# A minibinder against an Oscillospiraceae esterase-domain protein

The target was an SGNH hydrolase-type esterase domain-containing protein from an Oscillospiraceae bacterium.

Target sequence: MQAEHSVSKNELQNNVPAADQLRISPVRLFPQGGSKRVLFIGNSITWHAPRPQIGWSGDWGMAASSEDKDYVHRLMAALTARYGTLDYGIAQLAEWECTYPDGGHLLTEQFEAARAFCPDLVILRIGENMPKNSAPACRAYFEEMLDFLVPAGADVVVTDSFWRNDARDRMLSELAADRGYTLCRISDLEADDGMMAKGLFEHRGVSLHPGDLGMEAIAERLLAAVTSLWKGV

Starting binder: MFGFFKTPAYKRALERFRDEVLELVRENPGLSDDDLVDAAIREFNPDNLFALYDLLPLLGDEDEREVVRRLIEAA

Folding the sequences together gives this model.
Amino acid sequence: MQAEHSVSKNELQNNVPAADQLRISPVRLFPQGGSKRVLFIGNSITWHAPRPQIGWSGDWGMAASSEDKDYVHRLMAALTARYGTLDYGIAQLAEWECTYPDGGHLLTEQFEAARAFCPDLVILRIGENMPKNSAPACRAYFEEMLDFLVPAGADVVVTDSFWRNDARDRMLSELAADRGYTLCRISDLEADDGMMAKGLFEHRGVSLHPGDLGMEAIAERLLAAVTSLWKGV
Amino acid sequence: MFGFFKTPAYKRALERFRDEVLELVRENPGLSDDDLVDAAIREFNPDNLFALYDLLPLLGDEDEREVVRRLIEAA
């Protein structure tokens, strides 16, 4: 209660509720003194904060059993072992996805730190939360985001979708080809129930995310793509 | 998404989602709650099931709130 010390002051402060003050940034950066920087552009499969209502207690890629089992940390461990110390960051763009076509303003409002990180390698593993019928028209929306987050000269690896959408997956493939990005296909994984976290979570939305085997498969495919790009690095 | 900033654009997206969920229910009056969740997964995506929790404050009609509560329970 803010009114007792200065009724006019408390009423005029327009105080932000405590819940609003607990908002979490969608950008996480892990500088480690490395010579190269890797940015993951993703959604819940890349990083999801705890949400007890749905039975998700993790703070990593949903629905891996632990942080070291999500695709981000599997990939970073493998790249570090091969190439030495690397910096990395996560830009969680699920809100940008689901606010199509209106979400472009979010880039400057919420993702400046990811842009300033100035990555050498971008892993684009996103799209599943776009409205189902948004492709191919949404290509310009993706290009606006890439123009903001991806520096000139950076390497980019683009996946298609974990939950298939033929129009979006074709759009991502064409965008990658047109921009000279490396395409890393993962959409065949959906056909294998063992790639999902089925039976591990009661909430059906959580259970349809990649489990540890799906995360491993995603990381292995990304590793192959990056090692192909970084021959002689 | 719990813990991320909620913007005016997200609120507009939730209002569209609310209308789509209510239409899905209205167009499928004979489906069980589990079958409605299956239909929602096919129509939207697994992450949109999380947004059902965010719909409740947007619903003034108790009948609509009850429908959404049933879907949350079944999801």

All structures and binding outcomes here were computed, and nothing was measured.

## Helix 3 and its flanking segments

With M1K+F44I+Y53H, the first candidate was predicted to bind less tightly than the starting design, which remained the reference. Binder Y53 had packed against target Q53 and I54 and hydrogen-bonded to the Q53 backbone, whereas histidine kept only the Q53 packing. Binder K1 gave up methionine's contact with target Q92, and I44 only grazed target K132. Lost packing may explain the decline, though no mutation was isolated.

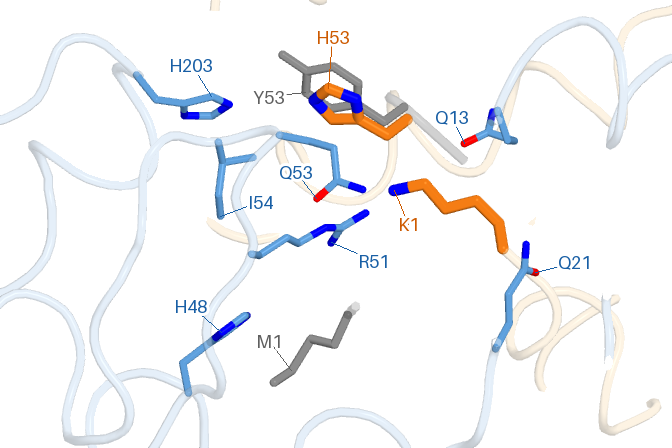
Y53H and M1K near target R51, Q53 and I54, with old side chains gray, new ones orange and target residues blue. Dashes in these pictures mark polar contacts in a single prediction; the text follows the consensus of the predictions, so the two can differ.

The next candidate modeled Y53S alone, which appeared to impair binding severely and was discarded. No reliable bound arrangement emerged. Serine retains a hydroxyl but has neither the reach nor the nonpolar surface of tyrosine, suggesting that the site beside target Q53 and I54 needed bulk.

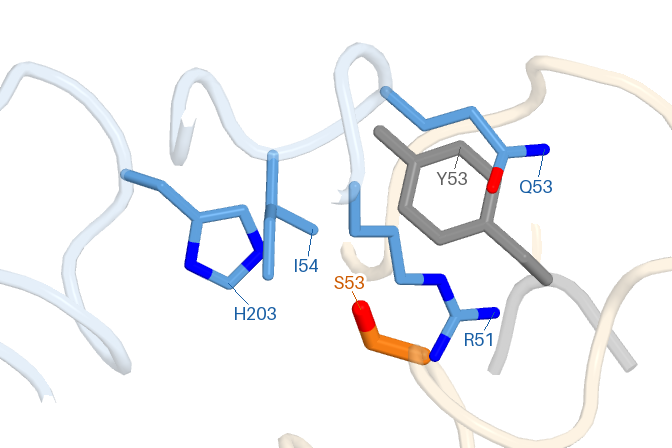
Y53S near target Q53 and I54, with the variant laid onto the earlier design's pose.

As for F2S+R42D+E43R, the binder ended up with better predicted binding and became the reference. Binder S2 lost phenylalanine's packing on target R51, while M1 settled against target C98. In helix 2, binder I41 and D42 gained backbone hydrogen bonds with target K132, which R43, like the glutamate before it, scarcely reached. Replacing arginine with aspartate beside a lysine plausibly helped, although the gain belonged to the whole set.

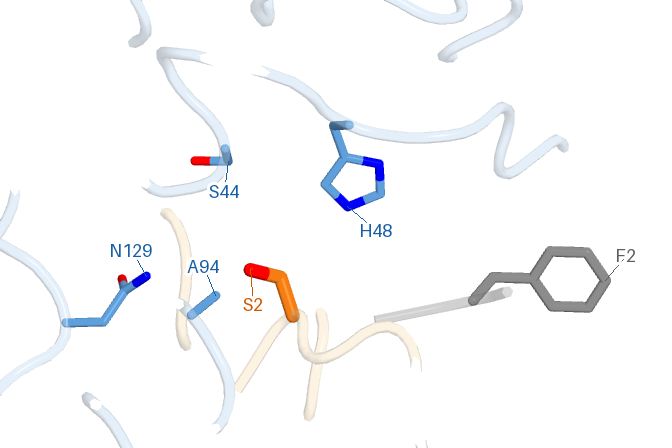
F2S near target H48 and A94, with the old binder laid onto the new pose.

Predicted affinity fell steeply following K11E+L49T+F50L, and the reference stood. Binder K11 had made no lasting contact and L49 only marginal ones, but F50 had nestled among target I54, M62, H203, G205, V206 and H209. The candidate could not be placed with confidence. Losing the aromatic ring from that pocket was the likeliest cause, though the other mutations may have contributed.

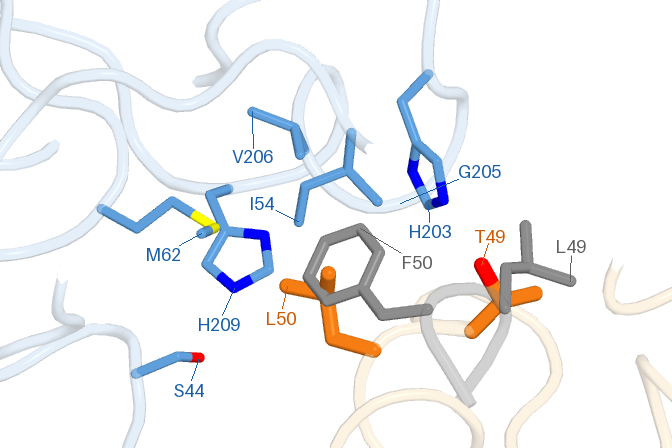
F50L and L49T near target I54, M62, H203, V206 and H209.

## The N-terminal loop, helix 1 and the approach to helix 3

With K6N, the binder was predicted to bind more tightly, and the mutation was carried forward. The lysine had no stable partner, and asparagine merely brushed target R23 and E95. Nearby, binder F4 gained packing on target I24 and F5 on target A94, while M1 left target C98. The benefit was therefore probably indirect, arising from how the loop lay.

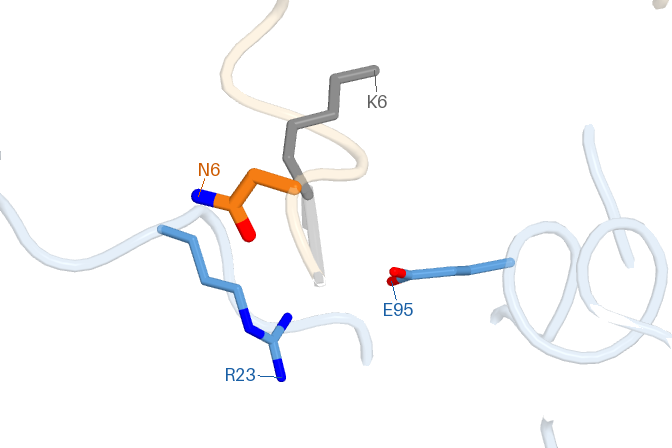
K6N near target R23 and E95.

Modeling A9T+R12L+R16I appeared to leave binding essentially unaffected, and the reference was retained. Both binder arginines lost their salt bridges to target D102, and the hydrogen bond from R16 to the target Y100 backbone disappeared. Binder T9 kept alanine's packing on target T99, reached D102 and hydrogen-bonded to H105, while binder F4 added packing on target P26, W47 and Q92. Either these gains offset the losses or the salt bridges contributed little.

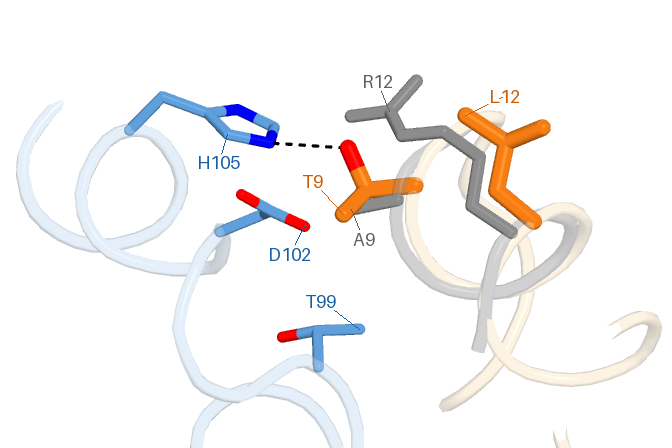
A9T and R12L near target T99, D102 and H105.

As for F4Q+N45S+Y53L+E73A, predicted binding improved, and this candidate became the reference. Binder S45 exchanged asparagine's hydrogen bond to the target E128 backbone for one to N129, and packed on target W163. Binder L53 still lay against target Q53, though without tyrosine's hydrogen bond or I54 contact. Q4 only skimmed target R23 in place of phenylalanine's packing on I24, and position 73 stayed clear of the target. Alongside the histidine and serine results, this suggested that nonpolar bulk mattered more at position 53 than hydrogen bonding.

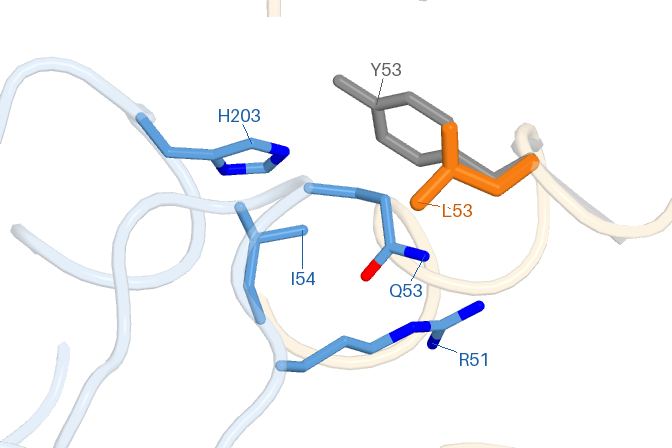
Y53L near target R51, Q53 and I54.

Computed affinity was maintained following T7S, which was not adopted. Binder S7 preserved the hydrogen bond to target E95 and added one through its backbone, but lost threonine's packing on target L106. The shared hydroxyl seemed more useful than the methyl group.

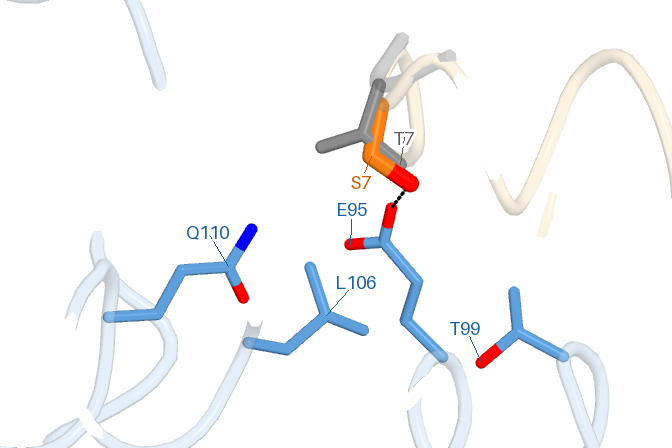
T7S near target E95 and L106.

With M1F+F5E+A13L, the binder was expected to bind less tightly, so the reference stayed. Binder F1 moved from methionine's place on target A94 to E95 and C98, and L13 added target C98 to alanine's contact with T99. Binder E5 lost phenylalanine's packing on A94 and put a negative charge against target E95. That repulsion, together with binder Y10 leaving T99, may have outweighed the new contacts.

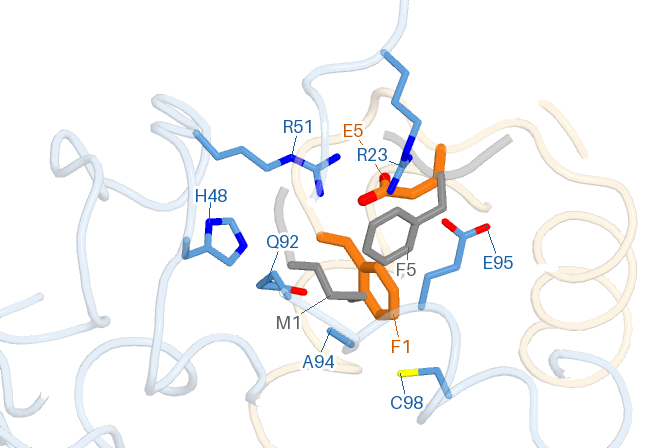
M1F and F5E near target H48, A94, E95 and C98.

Modeling E15D+N48G+A51M appeared to enhance binding, and all three mutations entered the reference. Binder position 15 had no persistent contact before or after, G48 lost asparagine's faint contacts with target C98 and N129, and M51 just reached C98. These local changes did not explain the gain. Elsewhere, however, binder D42 formed a salt bridge with target K132, D47 regained a hydrogen bond to target H209, and Y10 packed on target E95, suggesting a subtle reseating of the binder.

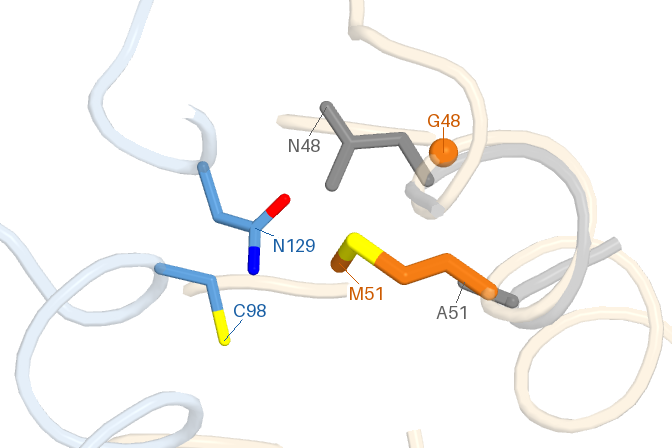
N48G and A51M near target C98 and N129.

## The M62 pocket and the rim at K132 and R204

As for N6F+D34L+F50Y, the binder ended up with weaker predicted binding, and the candidate was set aside. Binder Y50 remained in the pocket but lost contact with target G205 and H209, perhaps because the added hydroxyl fitted poorly. Binder L34 lacked the backbone hydrogen bond that D34 had made with target R204. F6 found no steady partner, and neighboring Q4 and F5 lost packing on target I24 and A94. Any of these losses could have contributed.

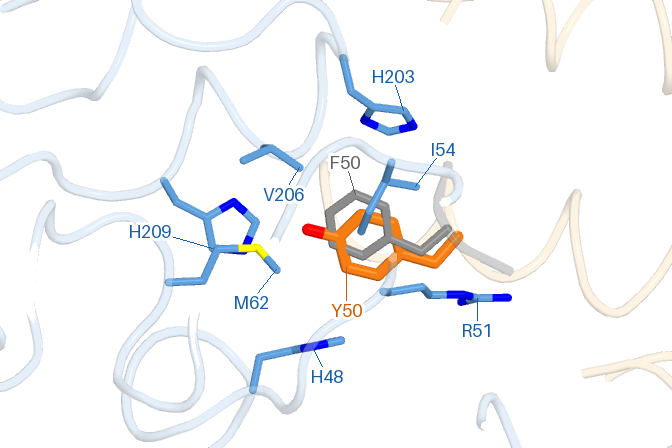
F50Y near target I54, M62, H203, V206 and H209.

Predicted affinity dropped sharply following Y10H+R12L+D42K+F50L, leaving the reference in place. Binder H10 lost most of tyrosine's packing on target E95, C98 and T99. L12 gave up the salt bridge to target D102, and K42 replaced the bridge to target K132 with a like charge. Binder L50 occupied the pocket without reaching target V206 or H209. The blame could not be apportioned, but R12L had been tolerated in another combination, whereas F50L again accompanied a large decline.

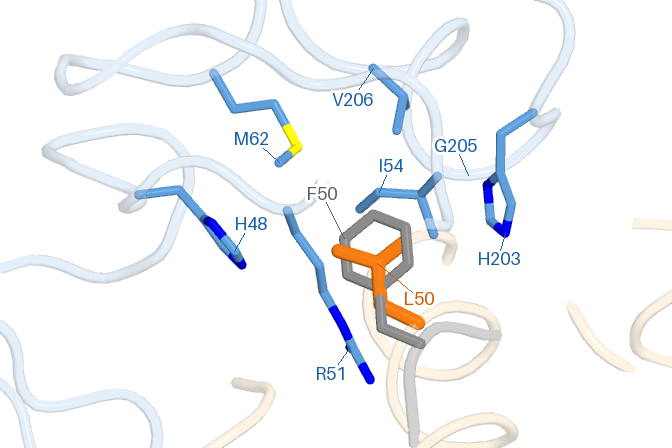
F50L near target I54, M62, H203 and V206.

With R43H, the binder was predicted to bind about as tightly as the reference, which was kept. Histidine packed on target K132, where arginine had only a glancing contact. An extra contact at this position evidently counted for little.

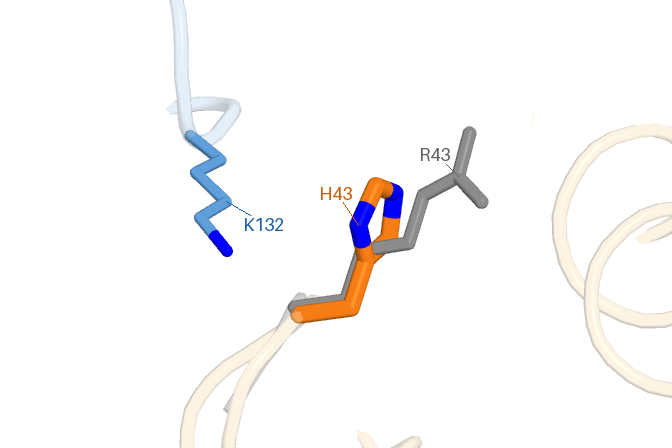
R43H beside target K132.

Modeling F5N+V37D+F50Q appeared to impair binding, and the mutations were dropped. Binder N5 lost phenylalanine's packing on target A94 and E95. D37 traded valine's packing on target R204 for a salt bridge, while binder D34 lost its hydrogen bond there. Binder Q50 hydrogen-bonded to target H48 and R51 but kept only I54 of its pocket partners. The new polar bonds apparently could not repay the lost hydrophobic contact.

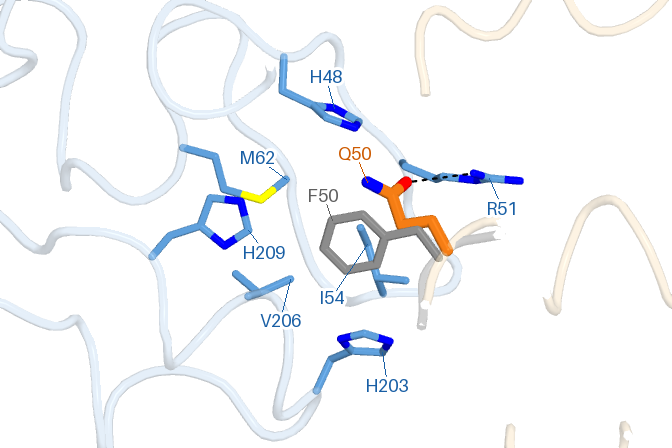
F50Q near target H48, R51, I54 and M62.

As for A75S, predicted binding was about as good as before, and the reference was unchanged. The binder's terminal residue kept its backbone-to-backbone hydrogen bond with target R204, an interaction that needs no particular side chain. Added packing on target H203 brought no clear benefit.

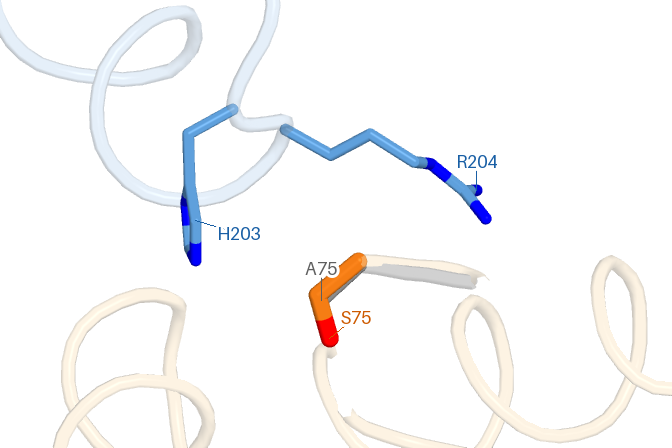
A75S near target H203 and R204.

## What the target favored

The best design was the tenth candidate, carrying F2S+F4Q+K6N+E15D+R42D+E43R+N45S+N48G+A51M+Y53L+E73A. It was predicted to bind far better than the starting design, with a confidently modeled interface.

Final binder: MSGQFNTPAYKRALDRFRDEVLELVRENPGLSDDDLVDAAIDRFSPDGLFMLLDLLPLLGDEDEREVVRRLIAAA

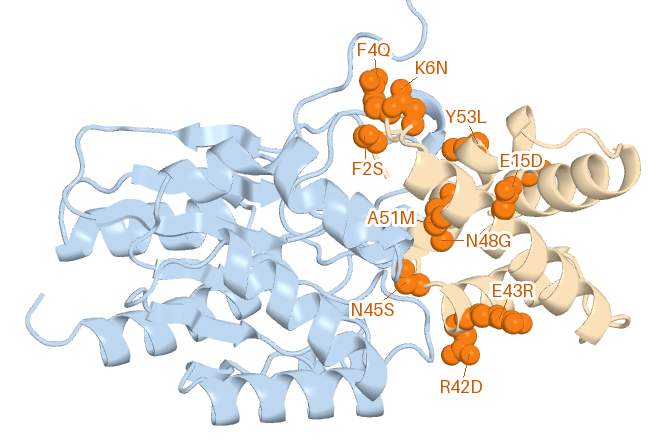
The final complex, with the target pale blue, the binder pale orange and side chains that differ from the start as orange spheres.

The predictions favored phenylalanine at binder position 50, filling the pocket lined by target I54, M62 and V206. Leucine, tyrosine and glutamine all accompanied declines, although never as single mutations. Position 53, near target R51 and Q53, suited a sizable hydrophobic residue such as leucine or tyrosine, and serine there was strongly disfavored.

Several binder contacts persisted without being tested by mutation: P46 on target W163 and L208, D47 with target S44 and N129, D38 with target R204, and D54 with target R51. The best design also placed an acid at position 42 opposite target K132, and serine at 45 beside target N129.

Toward the N-terminus, the models favored aromatic F5 and Y10 against target A94 to T99, a hydroxyl at position 7 for target E95, and asparagine over lysine at 6. Positions 43 and 75 tolerated the substitutions tried. The changes to avoid, as far as these predictions went, were shrinking the hydrophobic anchors, making them polar, and setting like charges against target E95 or K132.